A minibinder against a blue-light-activated protein

The target, a blue-light-activated protein from Methylobacterium gregans, possibly a single domain of it: MNAHLPAPSPVVLVVEDESLVRMVAVDILEDEGFTILEAANADEAWAILEGRADIGVLFTDVNMPGMMDGLALATLVAERWPHIRLVITSGRRGFGNSEMPDNGQFVQKPYRQIDLMSAIAHAA

The starting binder, 74 residues long: SEEAVRRVAEEVARELGVEATVVDIHLEENFAIAALERPDGSYLIVTLRIEDRGGEDPYSREPVYLSHRFFPPQ

Backbone model:
Amino acid sequence: MNAHLPAPSPVVLVVEDESLVRMVAVDILEDEGFTILEAANADEAWAILEGRADIGVLFTDVNMPGMMDGLALATLVAERWPHIRLVITSGRRGFGNSEMPDNGQFVQKPYRQIDLMSAIAHAA
Amino acid sequence: SEEAVRRVAEEVARELGVEATVVDIHLEENFAIAALERPDGSYLIVTLRIEDRGGEDPYSREPVYLSHRFFPPQ
Repeated sequence: MNAHLPAPSPVVLVVEDESLVRMVAVDILEDEGFTILEAANADEAWAILEGRADIGVLFTDVNMPGMMDGLALATLVAERWPHIRLVITSGRRGFGNSEMPDNGQFVQKPYRQIDLMSAIAHAA
Repeated sequence: SEEAVRRVAEEVARELGVEATVVDIHLEENFAIAALERPDGSYLIVTLRIEDRGGEDPYSREPVYLSHRFFPPQ
């Protein structure tokens, strides 16, 4: 498959409650030319999604404190905005694709730049 | 442990020739991230994999270098 079809530098919403983890993810994505929006929890993420029409990728941690975890968030996003690519990440062993929305891609923490880029490319 | 993460992060800084002090550590089951502040206020962020190599040795879960990134002063 030729990667010439990826959406042009889409806006990526990064949802991660841990600031150090979020900083690394954002820096990787900015180096790749993406425009990044940040949220520390699902409520912040949802508000951003409702206020923007240009978000093309949701990159979310599974394990977030609060009322809604990242898998639930990704499921709702897939229903409401089916065009948004889903990349889901976890620090736990054993989390797999069988627990994700159909169009989601999984990235195991800790990830390198190539791992993250591969997941975004395949999330179409 | 955080103590092991600090030691590995400091070793990474030394190998890079970077003077920096560990100011924060995030540790989870299979990875850690250490933030080291440099004298100019910039940061070295080290990402470590926590490997289960010495499962028979109760003190052998070792952080292993994965990558690092530099961040400018705030």

The target's site combined a helical surface, nonpolar at Leu20, Val21, Met23, Val24 and Ile28 and acidic at Asp27 and Asp31, with loops bearing Glu18, Gly91 to Arg93, and Lys109 to Arg112. The binder met it with four strands and a loop. All structures and outcomes here were computed, and none was verified by measurement. Each design was made from, and compared with, the best so far, called the incumbent.

1. With E29D and I45V, predicted affinity climbed, and this design became the incumbent. In the binder's loop, Glu29 had grazed the target's Arg92, whereas the shorter Asp29 also brushed Gly91 and Arg93. Binder position 45, on strand 3, remained marginal to the target's Val24. Such faint contacts did not explain the gain.

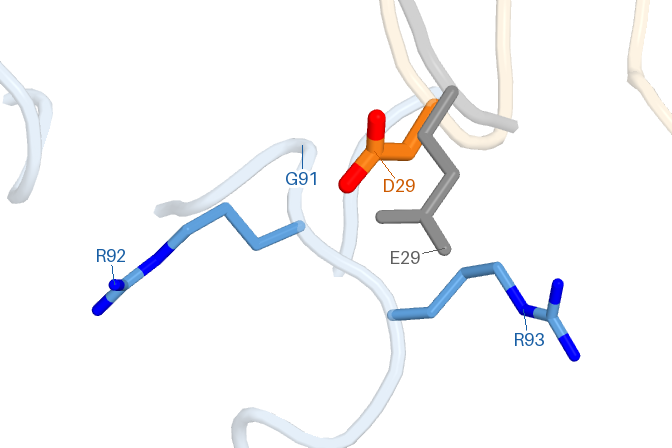
E29D beside target Gly91, Arg92 and Arg93, with the old side chain gray, the new one orange and target residues blue. In every panel, a dashed line is a polar contact in that particular model; the text follows the consensus of the predictions, so the two can differ.

2. The variant with E28I and D29N was expected to bind far less tightly, and was discarded. Both binder acids had lain lightly against the target's basic loops. Their removal may have cost electrostatic attraction, but the variant could not be placed reliably enough to tell.

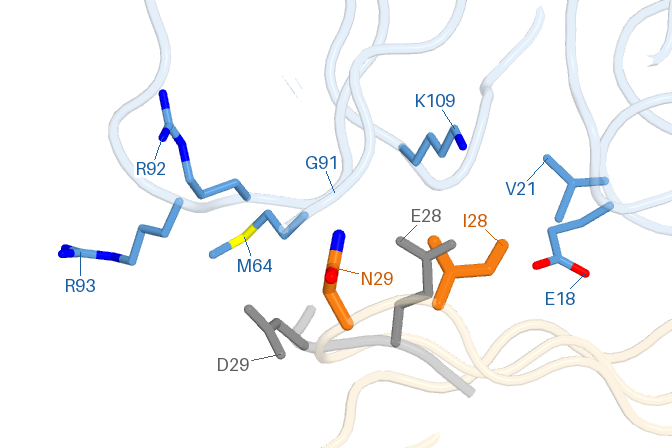
E28I and D29N near target Gly91, Arg92, Arg93 and Lys109.

3. For D29Y with N30L, the predicted verdict was neutral, and the incumbent stayed. The binder's Leu30 gave up asparagine's hydrogen bond to the target's Lys109 backbone but lay along Gly91, Arg92 and Arg93, perhaps in compensation. Binder Tyr29 only skimmed target Arg93.

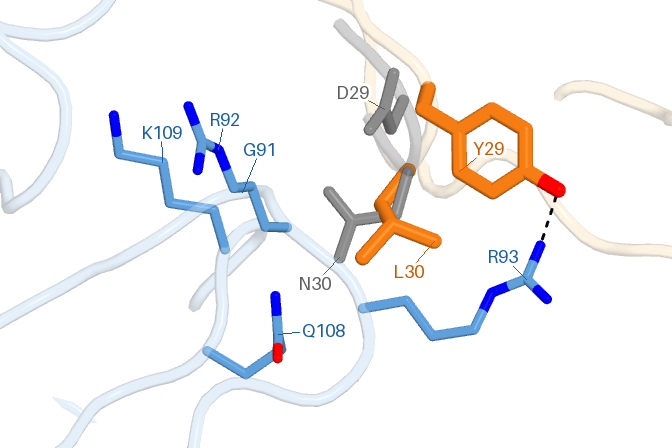
D29Y and N30L beside target Gly91, Arg92, Arg93 and Lys109.

4. Modelled binding after L66R and F71Y, both on strand 4, was greatly reduced, and neither was kept. The binder's Leu66 had rested against target Pro110 and Arg112; arginine held neither, possibly through repulsion from Arg112. Binder Tyr71 still met target Met23 and Asp27, although that did not clear it of a share in the loss.

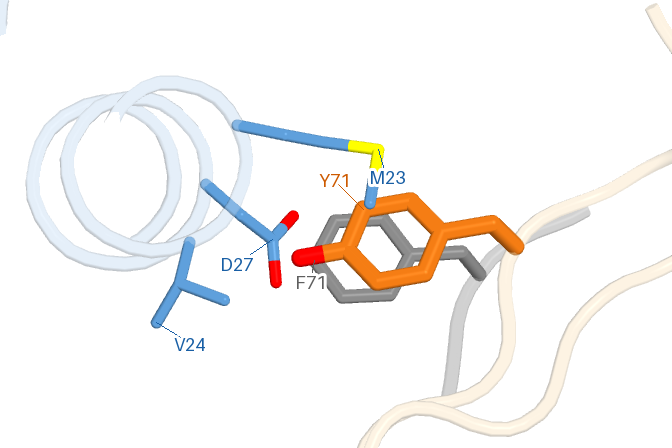
F71Y beside target Met23, Val24 and Asp27.

5. R61I was a heavy loser for predicted binding, and was dropped. The binder's Arg61, on strand 4, had leaned against the target's Arg93 despite their like charges. Isoleucine lost that contact and the binder shifted, parting from target Val21 at Phe31 and from target Pro110 at Leu66. The long arginine may have helped set the binder's orientation.

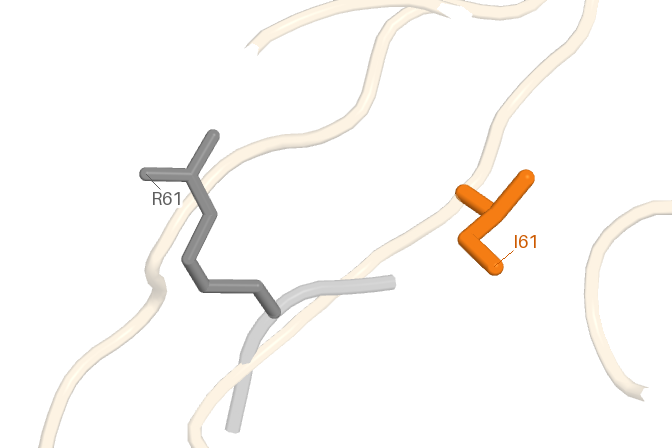
R61I, with the old binder superimposed on the new pose and no target residue near enough to draw.

6. L27A with L66I gave a predicted affinity gain and a new incumbent. Binder position 27, on strand 1, had no lasting target contact before or after, and Ile66 kept target Arg112 but lost Pro110. The binder's Glu28 gained a hydrogen bond to the target's Gly91 backbone, so the benefit may have been indirect.

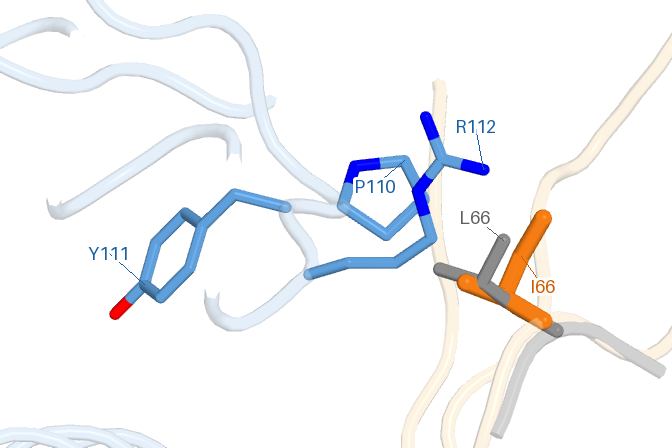
L66I beside target Pro110, Tyr111 and Arg112.

7. Where D24W and F71L were made, computed affinity slipped, and both were rejected. On strand 1, the binder's Trp24 replaced a like-charge encounter with target Glu18 by a hydrogen bond and kept contact with Leu20. The smaller binder Leu71 lost target Val24, which Phe71 had by now reached. Neither mutation could be blamed separately.

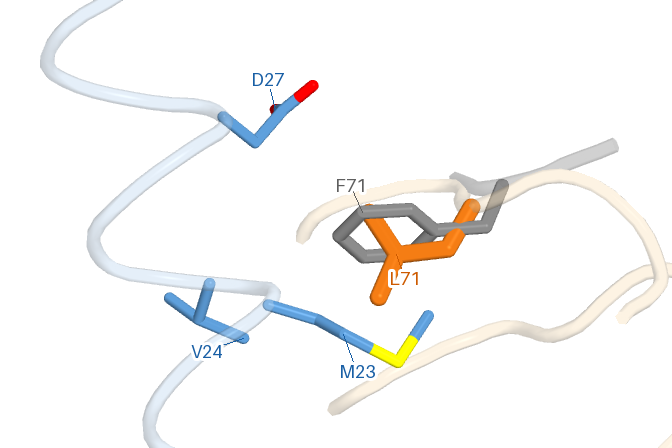
F71L beside target Met23, Val24 and Asp27.

8. The R69K variant was expected to bind less tightly, so arginine remained on strand 4. The binder's Lys69 preserved the salt bridges to target Asp27 and Asp31 but no longer touched Ile28. Charge alone seemed insufficient, and arginine's broad guanidinium group probably fitted the helix better.

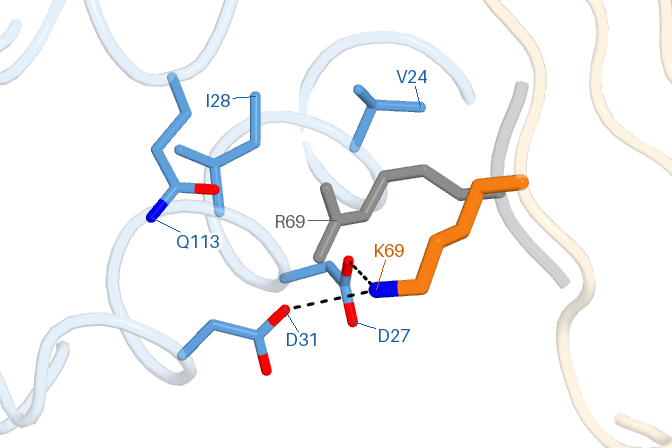
R69K beside target Asp27, Ile28 and Asp31.

9. For F71Y alone, the predicted verdict was strongly unfavorable, and phenylalanine stayed. The binder's Tyr71 gained a hydrogen bond to target Asp27, kept Met23 and lost Val24. A hydroxyl is costly to strip of water, and the new bond may not have repaid that cost. This mutation could have accounted for much of the loss in design 4.

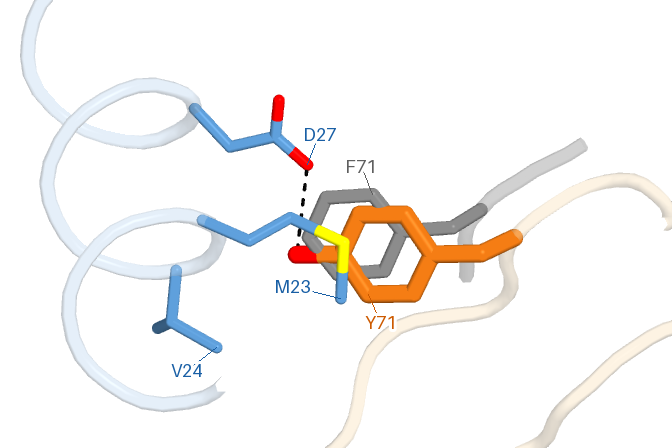
F71Y beside target Met23, Val24 and Asp27.

10. Modelled binding after N30D was essentially unchanged, and the mutation was not adopted. The binder's Asp30 kept a backbone hydrogen bond with target Gly91 and traded one to the Arg92 backbone for a salt bridge with Arg93. An exposed ion pair often adds little, because water competes for both partners.

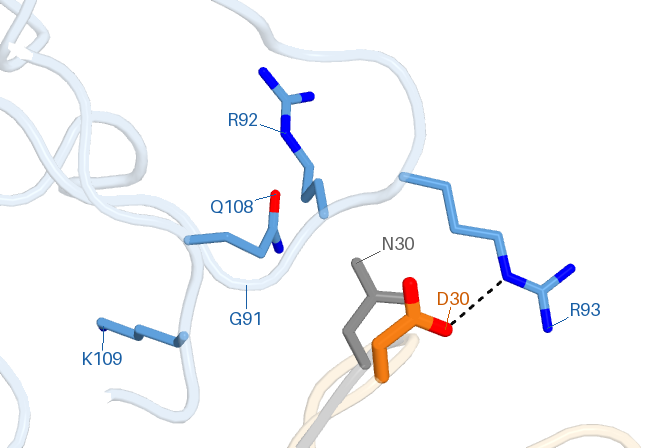
N30D beside target Gly91, Arg92 and Arg93.

11. E28Q with F71I was neutral for predicted binding, leaving the incumbent in place. The binder's Gln28 lost a salt bridge to target Lys109 and the hydrogen bond to Gly91, but escaped repulsion from target Asp61. Binder Ile71 lost target Val24, as leucine and tyrosine had, so losing that contact did not always bring a net penalty.

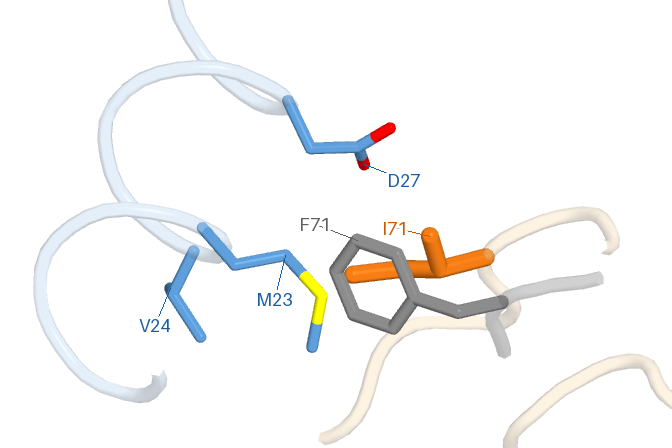
F71I beside target Met23, Val24 and Asp27.

12. I66F brought a predicted affinity gain and was carried forward. The binder's Ile66 had touched only target Arg112. Phe66 spanned Pro110, Tyr111 and Arg112, and its backbone formed a hydrogen bond to Arg112. A flat aromatic ring suits proline and arginine surfaces, and the broader contact probably underlay the improvement.

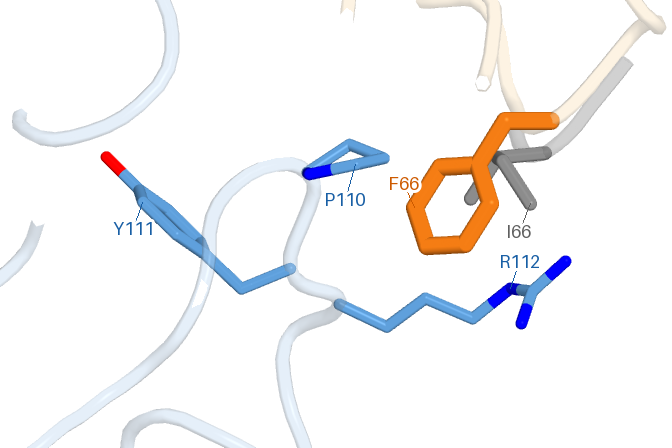
I66F beside target Pro110, Tyr111 and Arg112.

13. With E28K and Q74R, predicted affinity fell, and both were set aside. The binder's Lys28 lost glutamate's hold on target Gly91, plausibly repelled by the basic residues nearby, and binder Asp29 lost its backbone bond to Gly91. The binder's terminal residue 74 grazed target Met23 in either form.

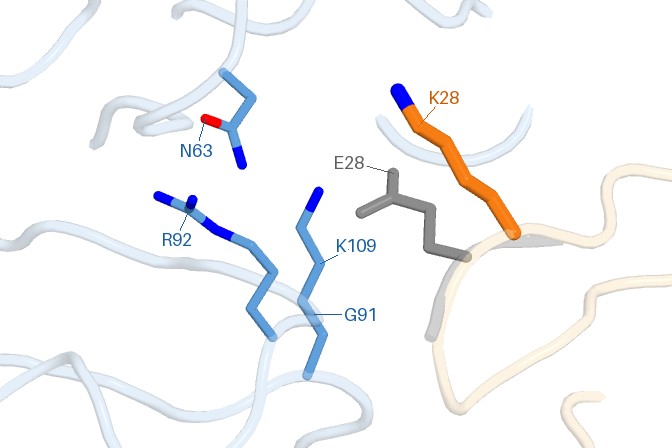
E28K near target Gly91, Arg92 and Lys109.

14. The variant with R49Y and F66Q was expected to bind far more weakly, and was abandoned. On strand 3, the binder's Tyr49 kept target Pro110 and removed a like-charge approach to Arg112. Binder Gln66, however, merely brushed target Tyr111. Losing the ring's broad contact was the likelier cause, though it was not isolated.

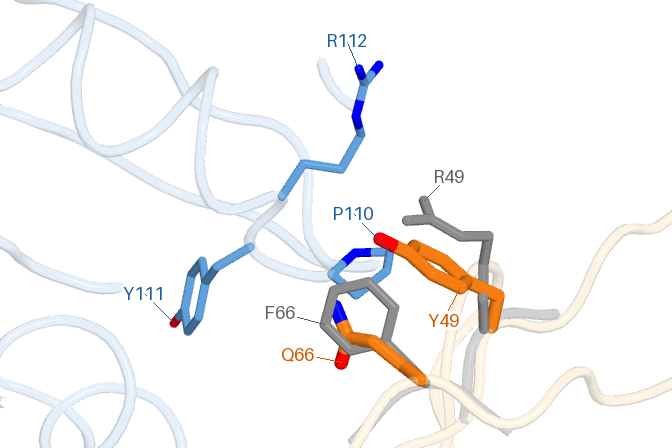
F66Q and R49Y beside target Pro110, Tyr111 and Arg112, with the old binder superimposed on the new pose.

15. For R49W with Q74R, the predicted verdict was unfavorable, and the incumbent stood. The binder's Trp49 scarcely reached target Pro110, against which arginine had rested, and Arg74 had no persistent contact. The rigid indole may have fitted less well than a flexible chain.

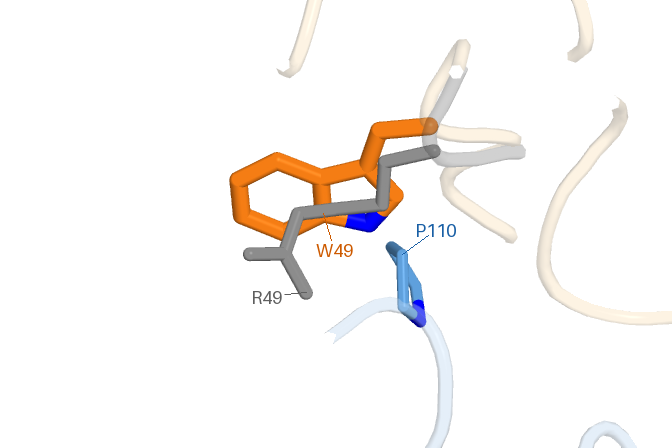
R49W beside target Pro110.

16. Modelled binding after E28K and F66Y was reduced, and neither was retained. The binder's Tyr66 kept phenylalanine's contacts and added a hydrogen bond to the target's Pro110 backbone. Binder Lys28 again disengaged, and Asp29 lost hydrogen bonds to target Gly91 and Arg93. The echo of design 13 cast suspicion on lysine without settling tyrosine's effect.

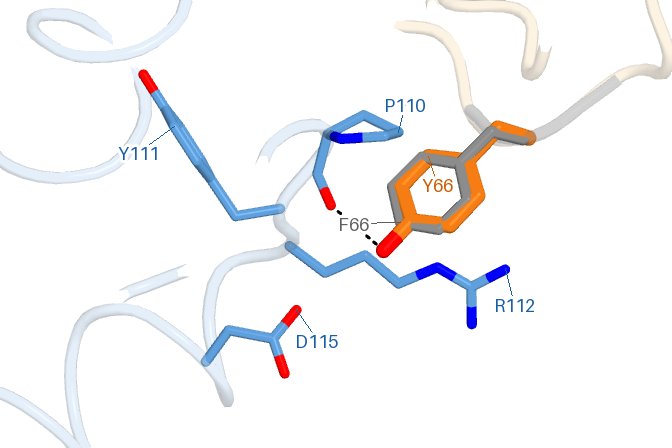
F66Y beside target Pro110, Tyr111 and Arg112.

17. D29I with Q74H was a loser for predicted binding, and was not kept. The binder's Asp29 had bonded to the backbone of target Gly91 and Arg93 and lain against Arg92. Ile29 did none of this, perhaps because a branched, nonpolar side chain suited the polar loop poorly. Binder His74 lost only a faint touch on target Met23.

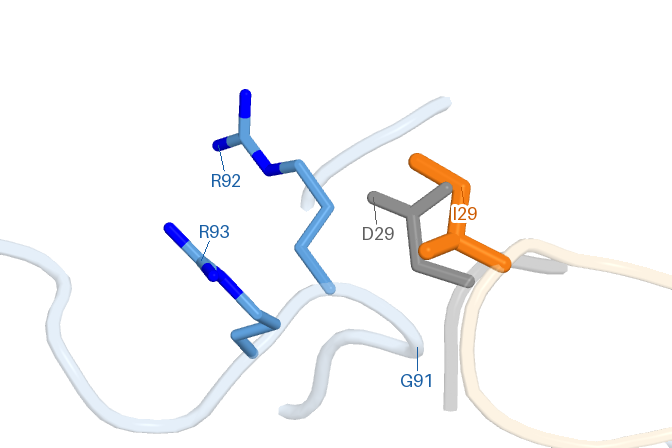
D29I beside target Gly91, Arg92 and Arg93.

18. D52W gave parity in predicted affinity, and the incumbent remained. On strand 3, the binder's Asp52 had formed a salt bridge with target Arg93, while tryptophan lay against it instead. Arginine can pair with either an acid or an aromatic face, and the two appeared roughly interchangeable here.

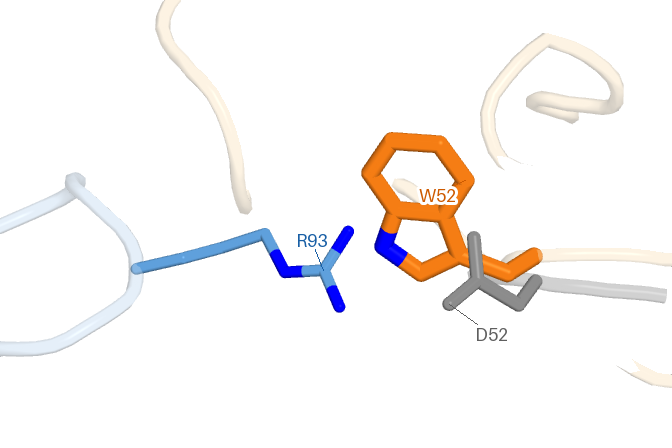
D52W beside target Arg93.

Design 12 was the best overall and was predicted to bind far better than the start, with a confidently modelled interface. Its net mutations were L27A, E29D, I45V and L66F.

The final sequence: SEEAVRRVAEEVARELGVEATVVDIHAEDNFAIAALERPDGSYLVVTLRIEDRGGEDPYSREPVYFSHRFFPPQ

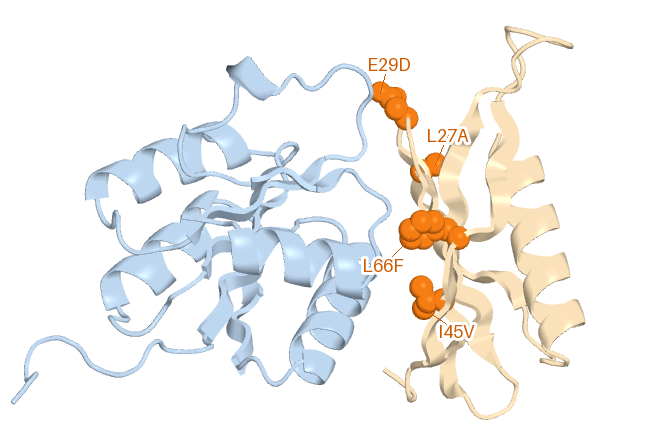
The final complex, with the target pale blue, the binder pale orange and side chains that differ from the start as orange spheres.

Along the target's helix, the predictions favored arginine at binder position 69, pairing with Asp27 and Asp31 while covering Ile28, and a nonpolar residue at 71, preferably phenylalanine, against Met23. Across the target's Pro110 to Arg112, they favored phenylalanine at binder position 66. The binder's His26, Phe31 and Ile33 met target Glu18, Pro110 and the Leu20 and Val21 patch, but were never varied.

Near the target's basic Gly91 to Arg93 loop, the predictions favored retaining binder Glu28, Asp29 and Arg61, while positions 30 and 52 accepted both acidic and nonpolar side chains. The clearest mutations to avoid, each tested alone, were F71Y, R61I and R69K. Lysine at binder position 28, aromatics at 49, and arginine or glutamine at 66 were also suspect, though tested only in pairs. Throughout, an added hydrogen bond or salt bridge did not guarantee better predicted binding.